An aspartate on a target helix stood out at this binding site, because aromatic rings and arginines from the starting binder both gathered around it. The target was a DUF835 domain-containing protein from Methanomassiliicoccales, and the binder was an 85-residue minibinder.

Target sequence: MNGKDLSDLVQDKCVLACRDFLKEELPDLAMEHPARYLSYLIERELKDREIERGLSVREDSSPFQCVRLSSAGGESFIVLGINMSRERVEEALNVLRSSLAKERVLLYLFSFESLADEELISQAMMETELLRMVRDSGIVAYFAMLDPRAGMGMLARIDGDMRSIQYLPH

Starting binder: QRERYRRIFYALRRVGRRNLRRAMDEDLSEDELIRNTERDMADAAAEEIDEDDDEDVRLFIFFAHFIILFLVIREYRRRRRARRR

Structure prediction before any mutation:
Amino acid sequence: MNGKDLSDLVQDKCVLACRDFLKEELPDLAMEHPARYLSYLIERELKDREIERGLSVREDSSPFQCVRLSSAGGESFIVLGINMSRERVEEALNVLRSSLAKERVLLYLFSFESLADEELISQAMMETELLRMVRDSGIVAYFAMLDPRAGMGMLARIDGDMRSIQYLPH
Amino acid sequence: QRERYRRIFYALRRVGRRNLRRAMDEDLSEDELIRNTERDMADAAAEEIDEDDDEDVRLFIFFAHFIILFLVIREYRRRRRARRR
Repeated sequence: MNGKDLSDLVQDKCVLACRDFLKEELPDLAMEHPARYLSYLIERELKDREIERGLSVREDSSPFQCVRLSSAGGESFIVLGINMSRERVEEALNVLRSSLAKERVLLYLFSFESLADEELISQAMMETELLRMVRDSGIVAYFAMLDPRAGMGMLARIDGDMRSIQYLPH
Repeated sequence: QRERYRRIFYALRRVGRRNLRRAMDEDLSEDELIRNTERDMADAAAEEIDEDDDEDVRLFIFFAHFIILFLVIREYRRRRRARRR
């Protein structure tokens, strides 16, 4: 499997896991540990392909929820975060930057529950700073707003200078 | 700098509120709401940007757009469900 095919697979499975997260029948339970649950869904989707492509999927023990995928063509490394402080996000990016993986992904979950407009402004300012740190690093970032209670989500994908918003229909 | 970001955010927020109200009043579909709101937010953002703005202002607008659109769609779905009762 070449590097482009592995990158496409990893990104497709991240998006699919987000869709599966939105379909959870017990949304309150999913929201207790959303990064752990989403990591499980990503790992499950990747393991379904493991046999046919010689992939090795494993979860790393770390201060962050991580999924590592190995193949003959290289490694991919996914770090998941939710509502992290600026300092914790900087740590996650340093972990990703130090990885030798060909595909390095940040999947950042964001919750707006009960935020006033001034808090939303502060959040958008912090996300702007995070994007600036990611843009020149070779890391692909997904900023996700997922509400399984409403069955809806939106995914902002950032890859270098490319930015897009994807609606996750239910 | 923060005052500039506040003005931009509230300009986009007003667009979101206006388009949500219109969609409910005119019984527009979710797709129509999204298209109208994206268009109008782009127009409002263009009025706030000047040539000297750095990249951070443009990135802020991207995330403000992302946040506001999510809130608009979520509230639209909530209000549509309440109507059916």

All structures and binding outcomes here were computed, with no experimental measurement behind them.

Binder helix 1 lay along the target helix bearing that aspartate, D117. Binder helix 3 met both the target's helical surface and its neighbouring strands, and helix 2 touched the target's Y167. Every mutation was made in the binder and judged against the reference, meaning the best design up to that point. Below, residues numbered up to 85 belong to the binder, and higher numbers belong to the target.

## Design 1: F9W

F9W enlarged an aromatic side chain on helix 1, where the phenylalanine had rested against the target's D117, L120 and I121. The mutant was classified as affinity-enhancing in the prediction and became the reference.

W9 stayed against L120 and I121 and formed a hydrogen bond to D117, while the binder's I67 lost touch with L120. Tryptophan offers a broad nonpolar face with an NH on its edge. Its size and shape probably suited this spot, where aliphatic side chains lie beside a carboxylate.

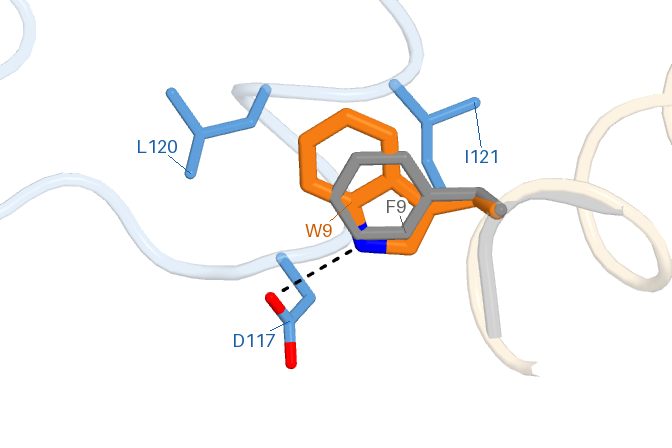
F9W beside the target's D117, L120 and I121, with the old side chain in gray, the new one in orange and target residues in blue. In every panel, a dashed line is a polar contact in that particular model; some don't hold up in repeat predictions, and the text doesn't count them.

## Design 2: F63I

On helix 3, F63I replaced a ring that had touched the target's A124, E127, T128, L131 and F143. The predicted effect on binding was positive, and the design carrying both F9W and F63I became the reference.

I63 kept all those partners and also reached F110. Nearby, the binder's D56 and L59 came away from T128, and D56 stopped packing against R132, though their salt bridge remained. A compact, branched side chain may have fitted between the target's helix and strands more comfortably than a flat ring.

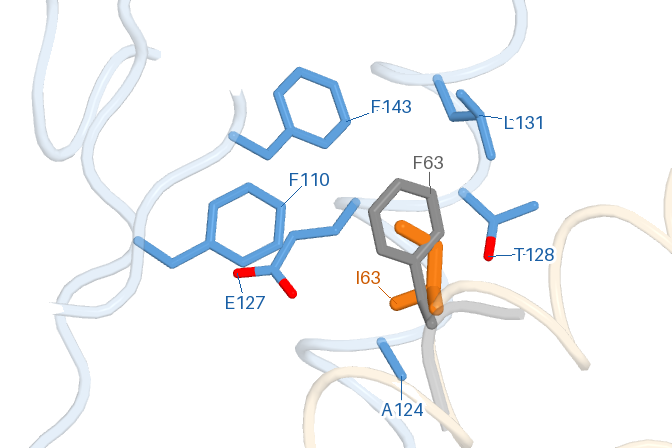
F63I among the target's F110, A124, E127, T128, L131 and F143.

## Design 3: L59D

L59D put a negative charge on helix 3, where leucine had leaned on the target's L131 and R132. In the model, the variant behaved as a binder equivalent to the reference, and it was not kept.

D59 still touched L131, gave up R132 and made salt bridges with R135 and R163. The binder's E55 also settled against R135. An acid suits this arginine-rich patch, but the cost of stripping water from it and losing leucine's nonpolar surface may have cancelled the benefit.

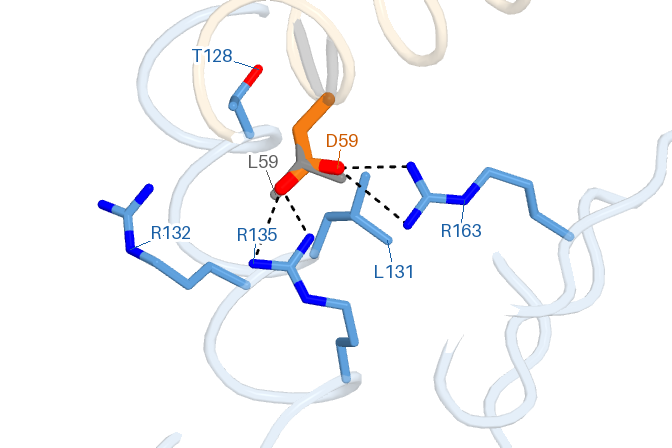
L59D near the target's L131, R132, R135 and R163.

## Design 4: I67K

I67K introduced a long, positive side chain on helix 3, where isoleucine had contacted only the target's A124. The computed call was no difference, so I67 stayed.

K67 lay along A124, E127 and M145, with a hydrogen bond to Q123 and a salt bridge to E127. Elsewhere, the binder's F62 gained contact with L131, and R74 bonded to the backbone of F112. Immobilizing and partly burying a flexible, charged side chain has a price, which may explain why a richer set of contacts brought no predicted gain.

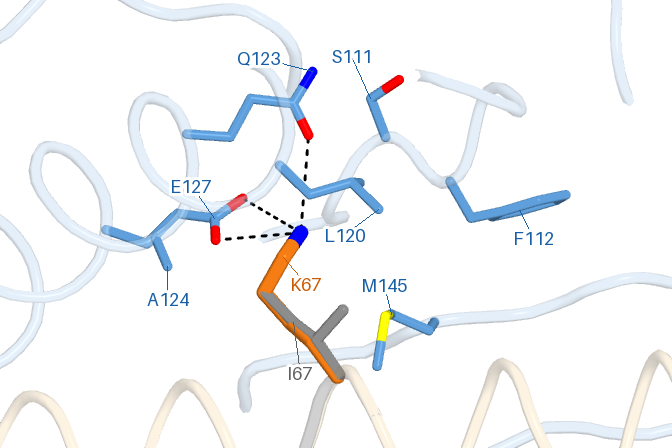
I67K with the target's Q123, A124, E127 and M145 among the surrounding residues.

## Design 5: I34V

I34V trimmed a carbon from a helix 2 side chain that had rested on the target's Y167. The resulting binder was predicted to be on par with the reference and was set aside.

V34 still met Y167, although the binder's I63 lost its contact with T128. Valine retains isoleucine's branched, nonpolar character, which was apparently enough for this tyrosine.

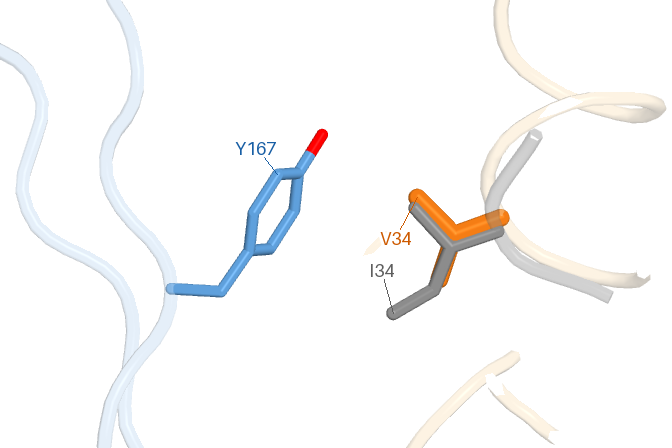
I34V next to the target's Y167.

## Design 6: N19E

N19E added a negative charge on helix 1, at an asparagine with no lasting contact with the target. The mutant's predicted classification was affinity-neutral, and the reference was unchanged.

E19 found no steady partner on the target either. The position probably lay too far from the interface for its charge to matter.

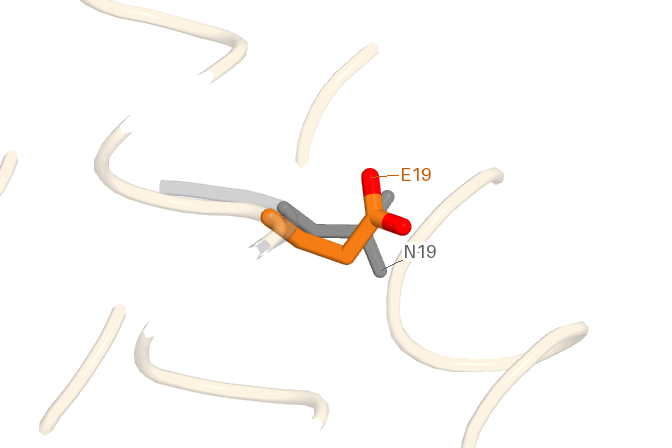
N19E, with no target residue close enough to be drawn.

## Design 7: Y10F

Y10F removed the hydroxyl from a helix 1 tyrosine that had covered the target's D117 and I121 and hydrogen-bonded to E118. The modelled effect on binding was neutral, and Y10 was retained.

F10 preserved the packing against D117 and I121 but could not bond to E118. That bond seemed to be worth little, perhaps because water could satisfy the glutamate just as well.

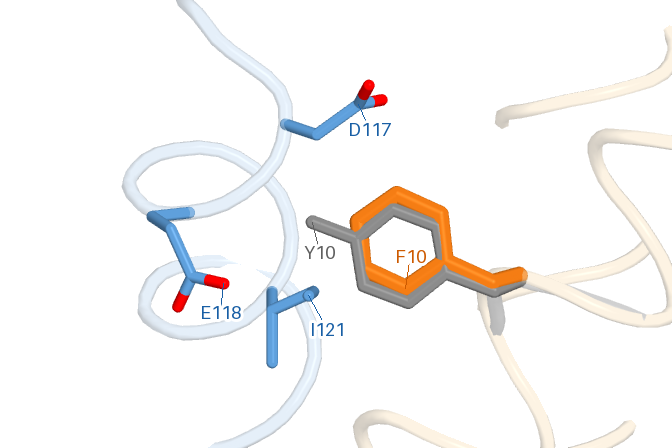
Y10F beside the target's D117, E118 and I121.

## Design 8: Y5L

Y5L exchanged a ring for an aliphatic side chain on helix 1, where tyrosine had lain against the target's M125. The variant was predicted to bind much like the reference and was not carried forward.

L5 kept the M125 contact, plausibly because a flexible methionine can accommodate either shape. The binder's R2 lost its salt bridge and backbone hydrogen bond to E118, and R6 no longer packed against that glutamate. This suggested that the contacts around E118 had some slack.

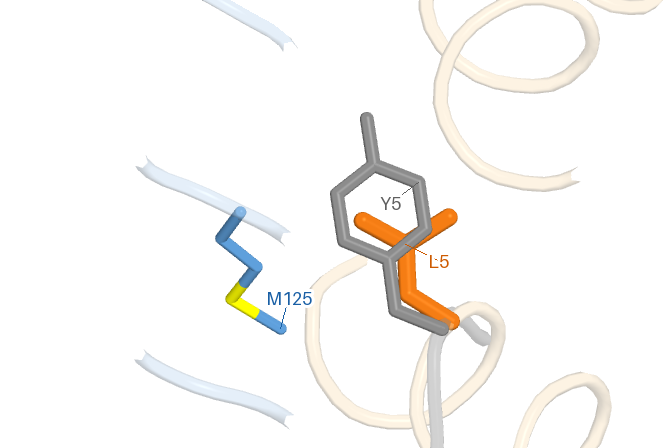
Y5L against the target's M125.

## Design 9: Y10N

Y10N placed a small amide where the reference's tyrosine touched the target's D117, E118 and I121. The prediction called it no different, and the tyrosine again stayed.

N10 made no persistent contact with the target. The binder's R6 also stopped packing against E118, and W9 lost its hydrogen bond to D117. Together with Y10F, this implied that neither the hydroxyl nor the ring at position 10 was essential. It also cast doubt on the D117 hydrogen bond as the main source of tryptophan's advantage.

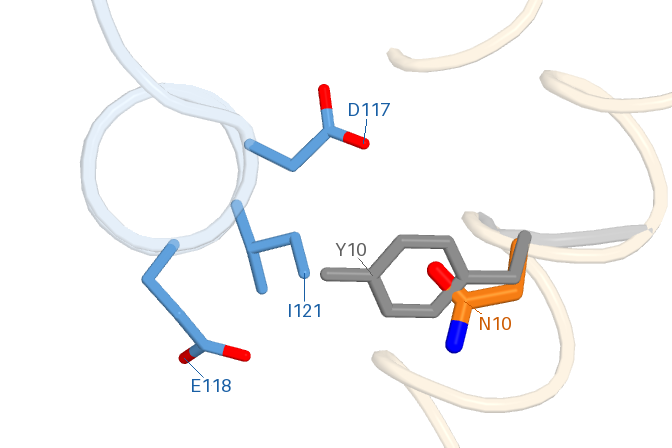
Y10N near the target's D117, E118 and I121.

## Design 10: W9Y

W9Y substituted tyrosine for the helix 1 tryptophan, which had bonded to the target's D117 and packed against L120 and I121. The prediction marked this as likely a poorer binder than the reference, so W9 remained.

Y9 also hydrogen-bonded to D117, and it packed against D117, L120 and I121. On helix 3, F62 lost I158 and I63 lost T128. The local contacts alone did not explain the decline. Since tryptophan outperformed both phenylalanine and tyrosine, its larger fused ring probably mattered more than the ability to donate a hydrogen bond.

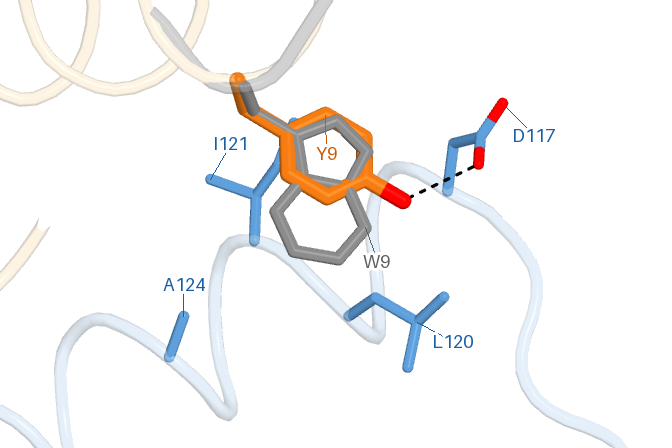
W9Y with the target's D117, L120, I121 and A124.

## Design 11: R13K

R13K swapped one positive side chain for another on helix 1, where arginine had formed a salt bridge with the target's D117. The mutant was computed to be affinity-neutral and was not adopted.

K13 maintained the salt bridge and also packed against D117. Either base appeared able to pair with the aspartate, although no uncharged residue was tried to test whether the charge was needed.

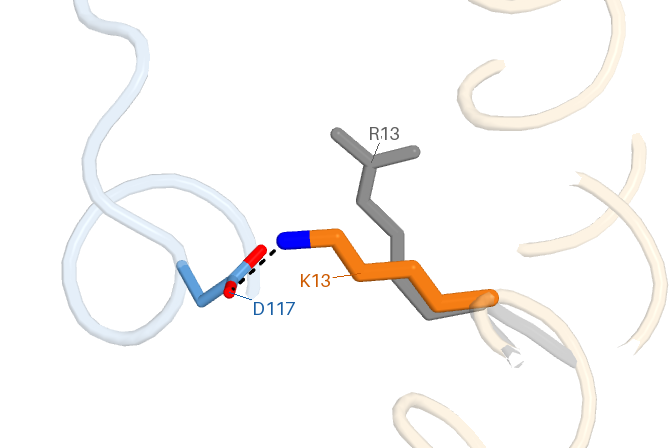
R13K facing the target's D117.

## Design 12: R2H

R2H altered the start of helix 1. There, arginine had made a salt bridge with the target's E118, hydrogen-bonded to its backbone and to S122, and lain against M125. The expected effect on binding was neutral, leaving R2 in place.

H2 retained only the M125 contact, as might be expected of a shorter, mostly uncharged side chain. Helix ends tend to be mobile and well hydrated, so the lost polar interactions may have contributed little. This agreed with Y5L, which had also separated position 2 from E118 without a predicted penalty.

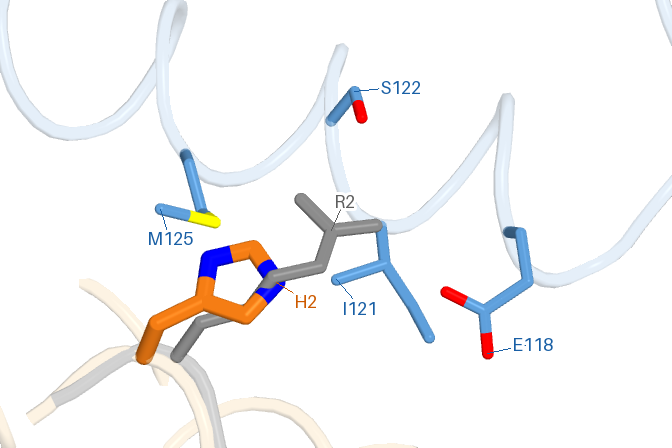
R2H near the target's E118, I121, S122 and M125.

## Design 13: I73T

I73T put a smaller, more polar residue on helix 3, where isoleucine had touched the target's M152 and Y167. The variant behaved like the reference in the prediction and was not kept.

T73 held on to M152 but no longer reached Y167. The binder's I34 and L69 still packed against that tyrosine, which may have made the lost contact redundant.

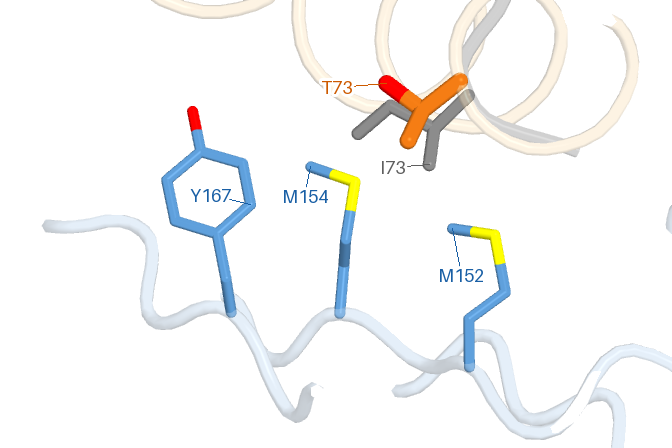
I73T beside the target's M152, M154 and Y167.

## Design 14: F62I

F62I replaced a helix 3 ring that had spread across the target's A156, I158, R163 and I165, all on strands. The call on predicted binding was worse, and F62 was retained.

I62 lost all those partners and touched only L131. The binder's F66 also lost L155, and R77 lost its hydrogen bond to the G151 backbone, while F70 gained contact with G153. Isoleucine probably lacked the reach and breadth to cover this strand surface. The same substitution had been favorable at position 63, showing how differently adjacent positions on a helix can respond.

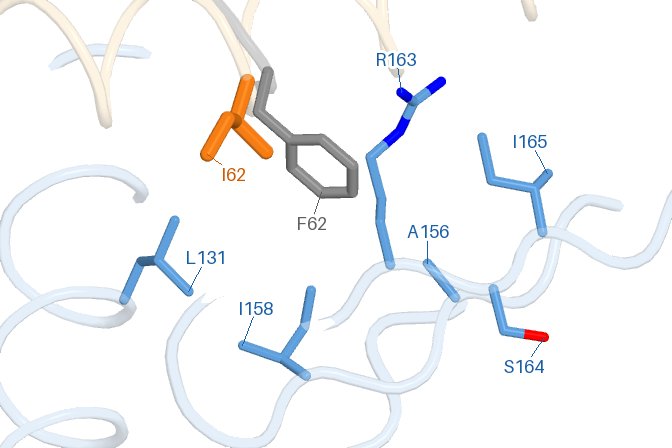
F62I with the target's L131, A156, I158, R163 and I165.

## Design 15: E55D

E55D shortened an acidic side chain on helix 3 that had formed a salt bridge with the target's R135. The prediction placed this binder level with the reference, which stayed as it was.

D55 preserved the salt bridge. The long, flexible arginine could presumably adjust to either acid.

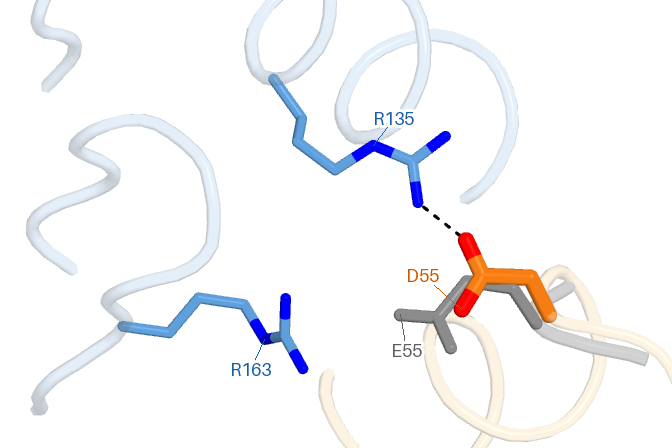
E55D near the target's R135 and R163.

## What the predictions favored

The best design overall carried F9W and F63I. It was predicted to bind far better than the starting binder, and its interface was modelled with confidence.

Final binder: QRERYRRIWYALRRVGRRNLRRAMDEDLSEDELIRNTERDMADAAAEEIDEDDDEDVRLFIFIAHFIILFLVIREYRRRRRARRR

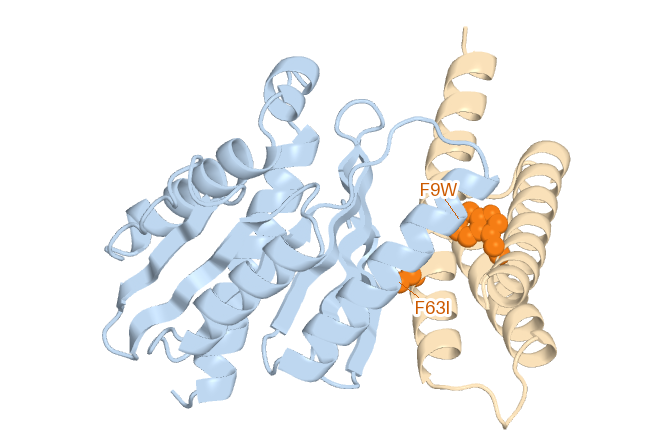
The whole final complex, with the target in pale blue, the binder in pale orange and the side chains changed from the start as orange spheres.

For this target, the predictions favored well-fitted nonpolar side chains at binder positions 9, 62 and 63. Position 9 did best with tryptophan over the target's L120 and I121. Position 62 preferred an aromatic ring across A156, I158 and I165, and position 63 preferred a compact isoleucine among F110, A124, L131 and F143. The binder's F66, L69 and F70 extended the nonpolar cover over the target's strands, but they were never mutated, so their importance was inferred from contacts alone.

Around this core, basic binder residues faced D117, E118 and D147, and acidic ones faced R132 and R135. Positions 2, 5, 10, 13, 19, 34, 55, 59, 67 and 73 tolerated the mutations tried, and new salt bridges from positions 59 and 67 brought no predicted improvement. The predictions argued against shrinking the tryptophan at position 9, giving up the ring at position 62, or treating extra polar contacts as evidence of tighter binding.